# Nanobody variants against a DUF2853 domain-containing protein

The nanobody covered a surface of the DUF2853 domain-containing protein formed by its N-terminal residues and neighbouring helices, where hydrophobic side chains lay among charged ones. Every structure and outcome here was computed, and no binding was measured.

Target sequence: MTDYLADVKKYDAAADEAVVGKIVKHLGIALRNRDSSLVSASDPEELARVKASWCGKKLGVTDDSADKAIATVAKAMAADRSKSRVTFYYLVAKELGKLQSL

Starting nanobody: EVQLVESGGRLVRTGGSLRLSCAASGDVSGINYMGWFRQAPGKEREVVAEIEMGDGFTWHADFVKGRFTISRDNAKNTVYLQMNSLKPEDTAVYYCAAIVFLSVTVIEWHWGQGTQVTVSS

Co-folded model of the target and the binder:
Amino acid sequence: MTDYLADVKKYDAAADEAVVGKIVKHLGIALRNRDSSLVSASDPEELARVKASWCGKKLGVTDDSADKAIATVAKAMAADRSKSRVTFYYLVAKELGKLQSL
Amino acid sequence: EVQLVESGGRLVRTGGSLRLSCAASGDVSGINYMGWFRQAPGKEREVVAEIEMGDGFTWHADFVKGRFTISRDNAKNTVYLQMNSLKPEDTAVYYCAAIVFLSVTVIEWHWGQGTQVTVSS
């Protein structure tokens, strides 16, 4: 059993289930991405996808604040060797003040 | 709750064909995806193919594309893996898997016991 809301709450105890659920739906959790449900915060191509797709297309943030938010979240999750993509995307959206737009 | 039972694994020669079956039973109404993983000795488990139970769209890993085909029967409780042009590197335990959404933020993974496929040269 994977509980995405519980994982997000490790970083934000006030996380709303509906908001986290929208992120789960956006990411499309399937068998083929079970092991890829984790984000690699050290992989420049992964972070470029977060910036372009999540921040840019979904959240409407295309400037350097997206880079700063991604870097901040990567640092905040540095101790987590198996970083949940759901949690990473949530915290980036929170850092950008965009949780309400989800 | 959800139980998955694989069958059909056996010894076959290189170039041969084999069909694996996975029967789902129990509380199957919540299954969103079903599919196949494989694990060779000393290697990590890897996804082979999947089918989305709602719309029937399929995906196959590149290393099996053109050789393996996932399908389901009309009753939606059984999925198959048709394996053609088998190679020794396809030797592995093949596992059926399913994803069940319990809520919008909670999922369960279900696994079968595995069925051995051995491809001899």

Numbering runs sequentially along each chain, without an antibody scheme. At the start, the binder's CDR3 ran alongside target residues Met1 to Leu5 and reached the helix bearing Glu17 and Val24, while CDR2 and part of the framework met target Leu31 and Arg32. Each candidate was made from the best design so far, the parent, and its edits were dropped unless it became the new parent.

1. The first candidate had asparagine in place of Glu50, which formed a salt bridge with target Arg32, and valine in place of Thr105, which touched target Leu5, Glu17 and Val20. The pair was predicted to weaken binding greatly. No reliable pose emerged, but losing the charge, the threonine hydroxyl or both may have been responsible.

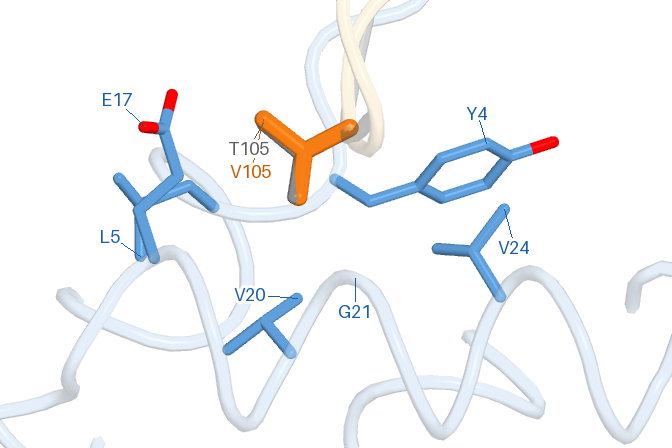
Valine in place of Thr105 near target Leu5, Glu17 and Val20, with the old side chain gray, the new one orange and target residues blue. In every panel, a dashed line is a polar contact in that particular model; the text follows the consensus of the predictions, so the two can differ.

2. Phenylalanine went in place of Met34, which grazed target Leu31, and tyrosine in place of Trp59, which lay against target Arg32. This candidate was expected to be a much stronger binder and became the parent. Phe34 made no lasting target contact, but the pose shifted. Binder Tyr59 and Val47 met target Ile29, Val47 gained a backbone hydrogen bond to target Asn33, and binder Phe37 moved from target Leu31 to Arg32. Binder Tyr33 left target Ala30, and binder Glu50 lost its hydrogen bond to the Leu31 backbone. The framework may have been better seated, though neither edit could be credited alone.

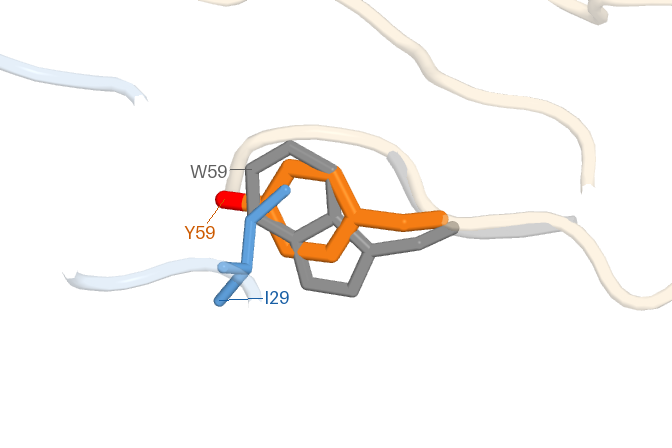
Tyrosine in place of Trp59 beside target Ile29, with the old binder laid onto the new pose.

3. The edits were tryptophan in place of Tyr59, which touched target Ile29, and proline in place of Val104, which rested on target Glu17 and Gly21. Together they were computed to be highly unfavorable. The complex could not be modelled with confidence, and the parent's contacts did not explain why.

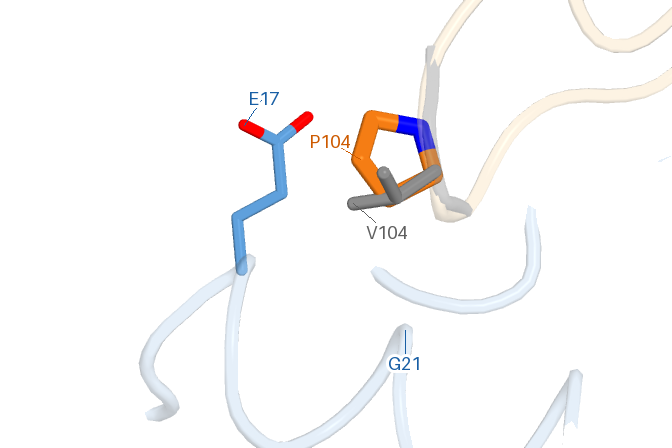
Proline in place of Val104, with target Glu17 and Gly21.

4. Valine was put in place of Ile99, a contact of target Arg32, and alanine in place of Ile107, which lay against target Tyr4 and shared a backbone hydrogen bond with Thr2. The combination was predicted to be severely damaging. It gave no dependable pose. Both side chains became shorter, so lost hydrophobic packing was a plausible cause.

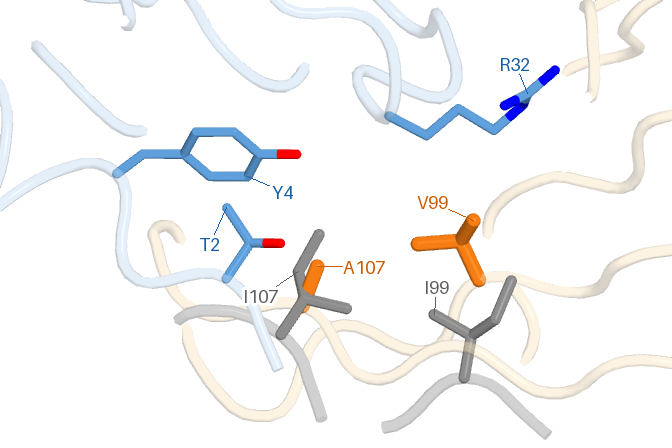
Alanine in place of Ile107 and valine in place of Ile99, with target Thr2, Tyr4 and Arg32.

5. This candidate combined proline in place of Val104, next to target Glu17 and Gly21, with alanine in place of Ile107, next to target Tyr4. It was expected to be a far weaker binder. Its placement was uncertain, but sharing Ala107 with candidate 4 suggested that a methyl group was too small to cover the tyrosine ring.

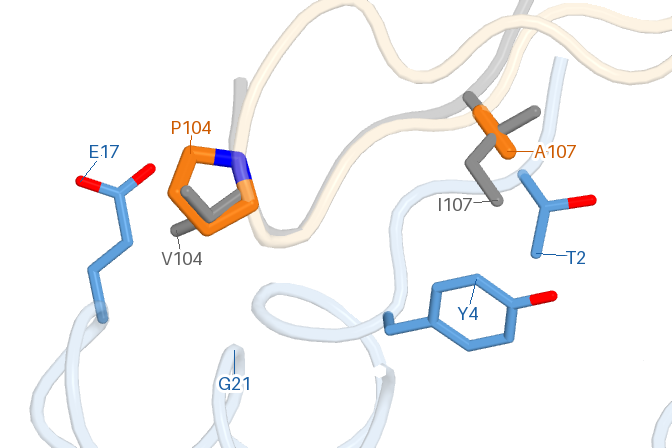
Alanine in place of Ile107 and proline in place of Val104, with target Thr2, Tyr4, Glu17 and Gly21.

6. Phenylalanine stood in place of Tyr33, which only brushed target Arg32, and glycine in place of Ser103, which hydrogen-bonded to target Glu17. These edits were predicted to be strongly deleterious. No clear pose resulted. Glycine lacks serine's hydroxyl and could have loosened CDR3, although the missing tyrosine hydroxyl might also have mattered.

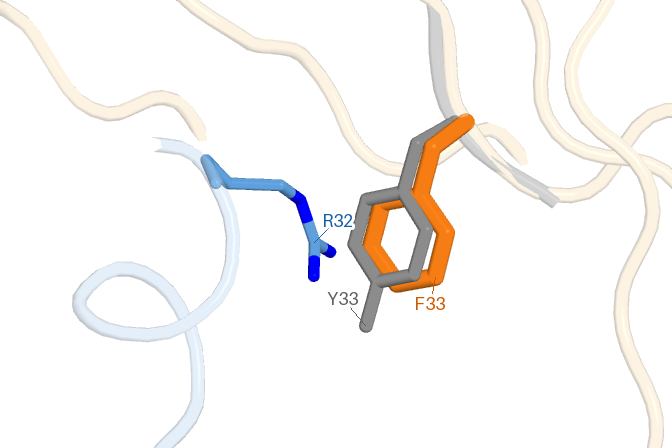
Phenylalanine in place of Tyr33 near target Arg32, with the variant laid onto the parent's pose.

7. Aspartate was placed at position 50 in place of glutamate, which touched target Ile29 and paired with Arg32, and asparagine in place of Leu102, which touched target Met1. The result was computed to be very unfavorable, with no trustworthy pose. Aspartate kept the charge but may have lacked the reach, and polar asparagine probably suited methionine less than leucine had.

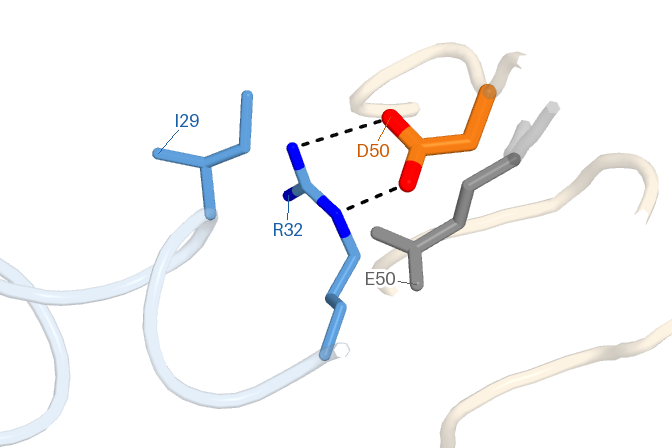
Aspartate in place of Glu50, with target Ile29 and Arg32.

8. Lysine went in place of Thr105, which sat among target Leu5, Glu17 and Val20, and histidine in place of Trp109, which contacted target Arg32 and hydrogen-bonded to Thr2. Binding was predicted to weaken sharply, and the new contacts could not be established. Lysine may have been too long for its site, or histidine too small to replace the indole.

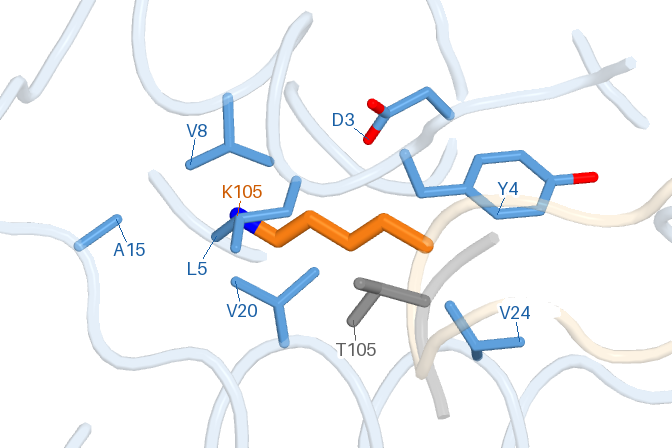
Lysine in place of Thr105 near target Tyr4, Leu5 and Val20, with the variant laid onto the parent's pose.

9. The candidate carried isoleucine in place of Tyr59, a contact of target Ile29, and valine in place of Thr105, beside target Leu5, Glu17 and Val20. A much weaker binder was expected, and no pose was convincing. Valine nearly matches threonine in shape, so this result and candidate 1 hinted at a role for the hydroxyl, without isolating it.

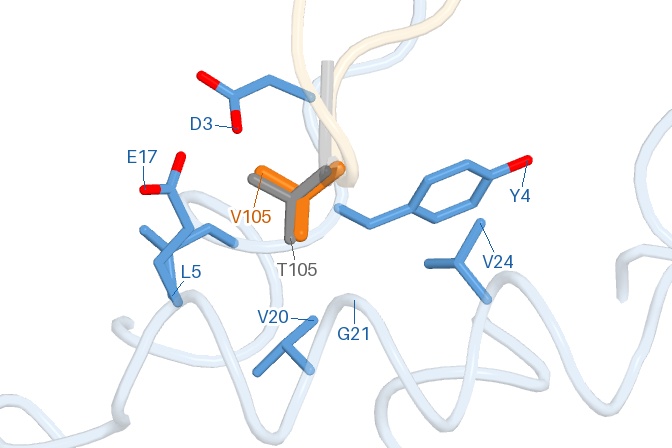
Valine in place of Thr105, with target Tyr4, Leu5, Glu17 and Val20.

10. Serine was put in place of Phe57, which had no persistent target contact, and tryptophan in place of Tyr59, which lay against target Ile29. The pair was predicted to be beneficial, and this candidate became the parent. Trp59 kept the Ile29 contact, while Ser57 made none consistently. Since tryptophan had also appeared in candidate 3, its effect may have depended on its surroundings, perhaps on room left by the smaller serine.

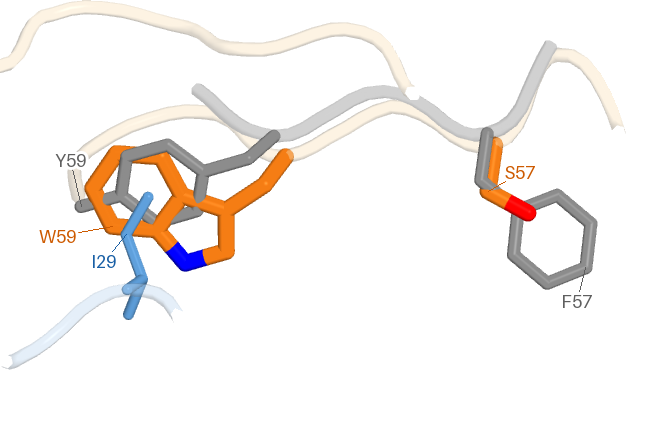
Tryptophan in place of Tyr59 and serine in place of Phe57, with target Ile29.

11. The edits were aspartate in place of Glu52, which had no regular partner on the target, and proline in place of Val104, which rested on target Glu17 and Gly21. They were computed to be favorable and passed into the new parent. Asp52 likewise lacked a partner, and Pro104 only skimmed target Glu17, Gly21 and Val24, but binder Phe101 gained contact with Val24. Proline may have adjusted the loop, though candidates 3 and 5 argued against a general benefit.

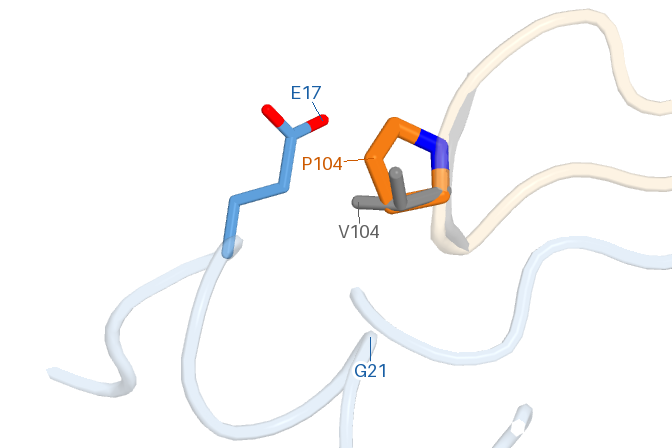
Proline in place of Val104, beside target Glu17 and Gly21.

12. Lysine stood in place of Glu50, the salt-bridge partner of target Arg32, and valine in place of Pro104, which lightly touched target Glu17, Gly21 and Val24. This was predicted to be highly damaging, and the binder had no well-defined position. Charge repulsion from Arg32 seemed the likelier cause, because earlier parents had carried Val104.

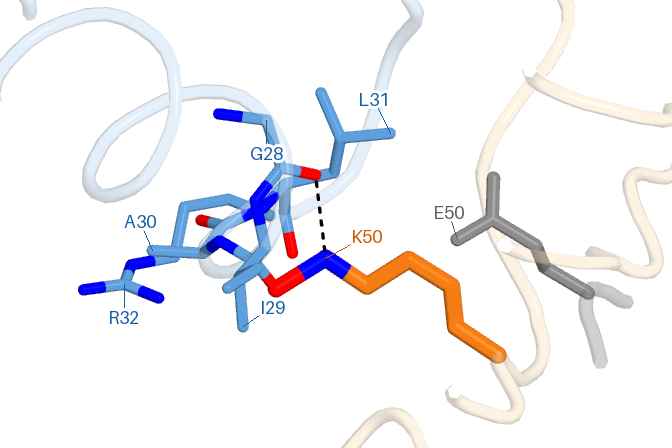
Lysine in place of Glu50, with target Gly28 through Arg32.

13. Valine went in place of Ile99, which touched target Arg32, and threonine in place of Val106, which touched target Met1 and Asp3. The edits were predicted to weaken binding greatly. Without a reliable pose, reduced packing against Arg32 and a hydroxyl beside the nonpolar methionine both remained possible causes.

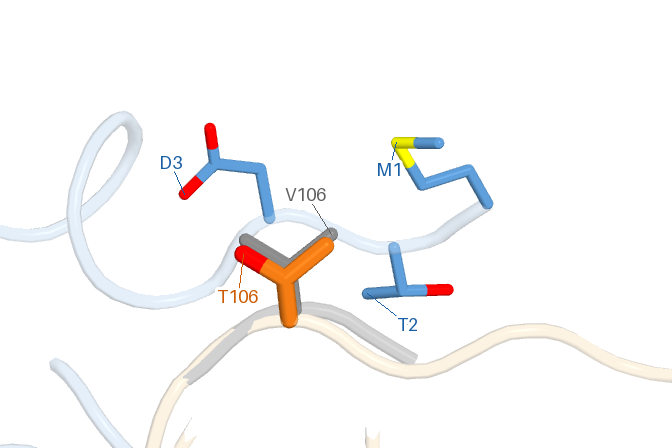
Threonine in place of Val106, with target Met1, Thr2 and Asp3.

14. This candidate had valine in place of Ile99, beside target Arg32, and phenylalanine in place of Leu102, beside target Met1. It was expected to be a far weaker binder. Phe102 still met Met1, but Val99 no longer held any target contact, and binder Val47 lost its contact with target Ile29 and its hydrogen bond to Asn33. New contacts from binder Glu108 to target Met1 and binder Trp109 to target Leu31 apparently did not compensate. Shortening residue 99 may have unsettled the region around Arg32, though the added ring could have contributed.

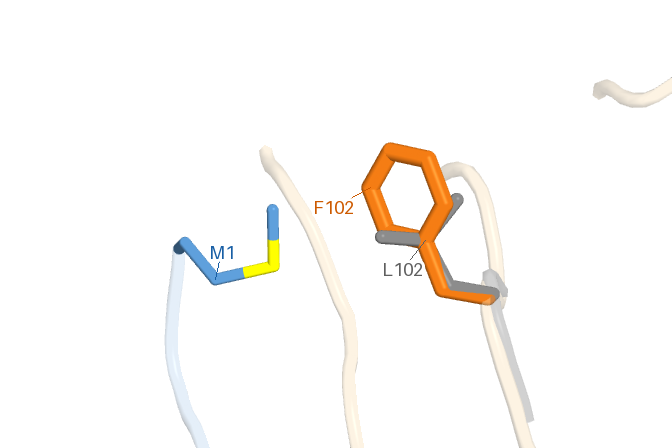
Phenylalanine in place of Leu102, with target Met1.

15. Isoleucine was put in place of Phe101, which leaned on target Val24, and tryptophan in place of Thr105, which lay among target Leu5, Glu17 and Val20. The combination was computed to be very unfavorable and yielded no credible pose. The bulky indole may have disrupted the backbone hydrogen bond from residue 105 to target Tyr4, while isoleucine may have fallen short of Val24.

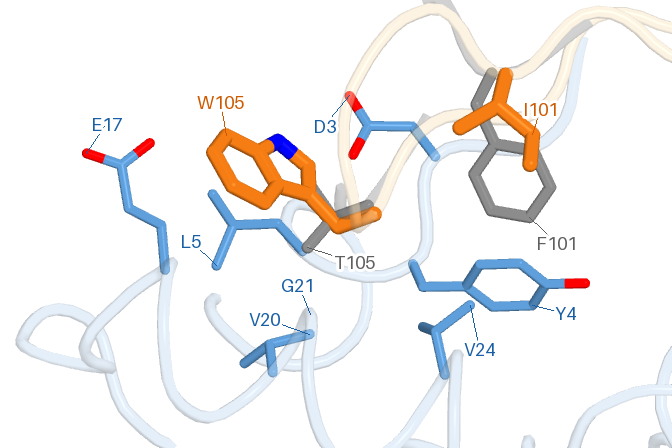
Tryptophan in place of Thr105 and isoleucine in place of Phe101, with target Leu5, Glu17, Val20 and Val24.

16. The edits were threonine in place of Val106, a contact of target Met1 and Asp3, and valine in place of Ile107, a contact of target Thr2 and Tyr4. They were predicted to be strongly deleterious, and the interface was left unresolved. Even small changes in polarity or size may have disturbed the fit along the target's N-terminus.

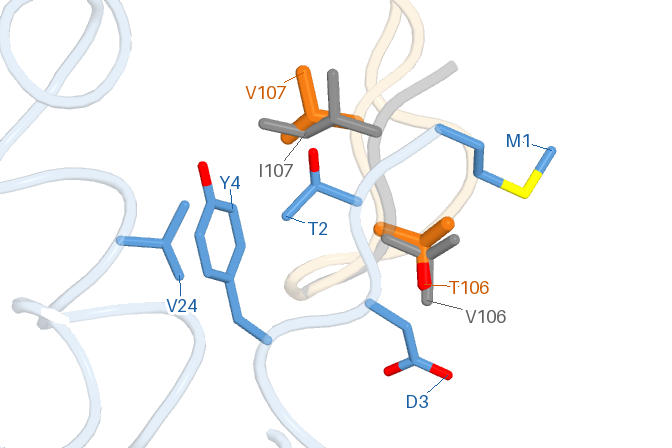
Valine in place of Ile107 and threonine in place of Val106, with target Met1 through Tyr4.

17. Leucine stood in place of Ile99, which lay against target Arg32, and valine in place of Ile107, which lay against target Tyr4. Binding was predicted to weaken markedly. No firm pose was obtained. Both residues stayed hydrophobic, which suggested that side-chain shape mattered at one or both sites.

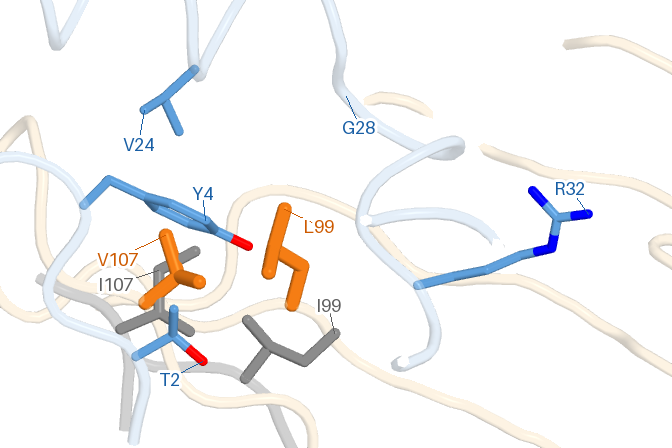
Valine in place of Ile107 and leucine in place of Ile99, with target Thr2, Tyr4 and Arg32.

18. Arginine went in place of Glu50, which paired with target Arg32, and aspartate in place of Leu102, which touched target Met1. The pair was predicted to be severely damaging, and its contacts could not be assigned. Two facing arginines would probably repel, and aspartate offered methionine little nonpolar surface.

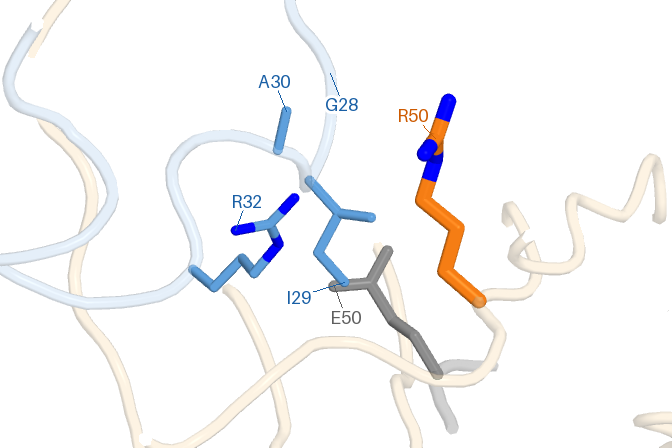
Arginine in place of Glu50, with target Gly28, Ile29, Ala30 and Arg32.

Candidate 11 was the best design overall and was expected to be a much stronger binder than the start. It carried Phe34, Asp52, Ser57 and Pro104, with position 59 back at tryptophan, and its interface was modelled with confidence.

Final nanobody: EVQLVESGGRLVRTGGSLRLSCAASGDVSGINYFGWFRQAPGKEREVVAEIDMGDGSTWHADFVKGRFTISRDNAKNTVYLQMNSLKPEDTAVYYCAAIVFLSPTVIEWHWGQGTQVTVSS

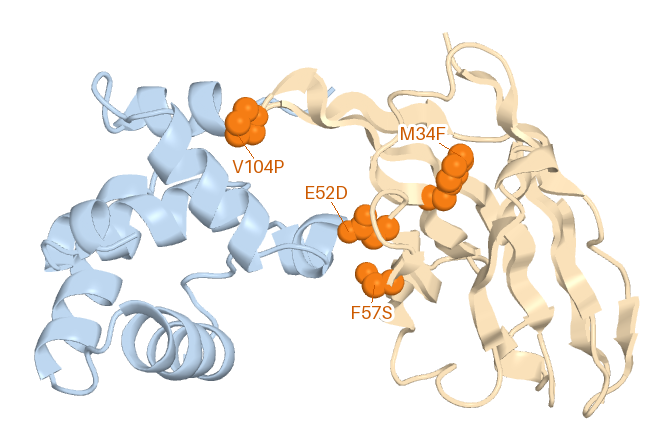
The whole final complex, with the target pale blue, the binder pale orange and side chains that differ from the start as orange spheres.

The predictions favored a binder that held two neighbouring patches, although paired edits left each single-residue preference an inference. In the first patch, binder Thr105 and Ile107 made backbone hydrogen bonds to target Tyr4 and Thr2. The preferred side chains were a small, hydroxyl-bearing threonine at 105, isoleucine at 107, nonpolar Leu102 and Val106 against target Met1, and aromatic Phe101 against target Val24.

In the second patch, target Arg32 paired with binder Glu50 and was surrounded by binder Phe37, Val47, Ile99 and Trp109, while an aromatic residue at binder position 59 covered target Ile29. The four retained edits all lay at positions with little direct contact, so any effect was probably on pose or loop shape. The predictions favored varying such peripheral sites and avoiding a shorter, neutral or positive residue at 50, smaller or differently branched residues at 99 and 107, added bulk or a lost hydroxyl at 105, and polar residues at 102 and 106.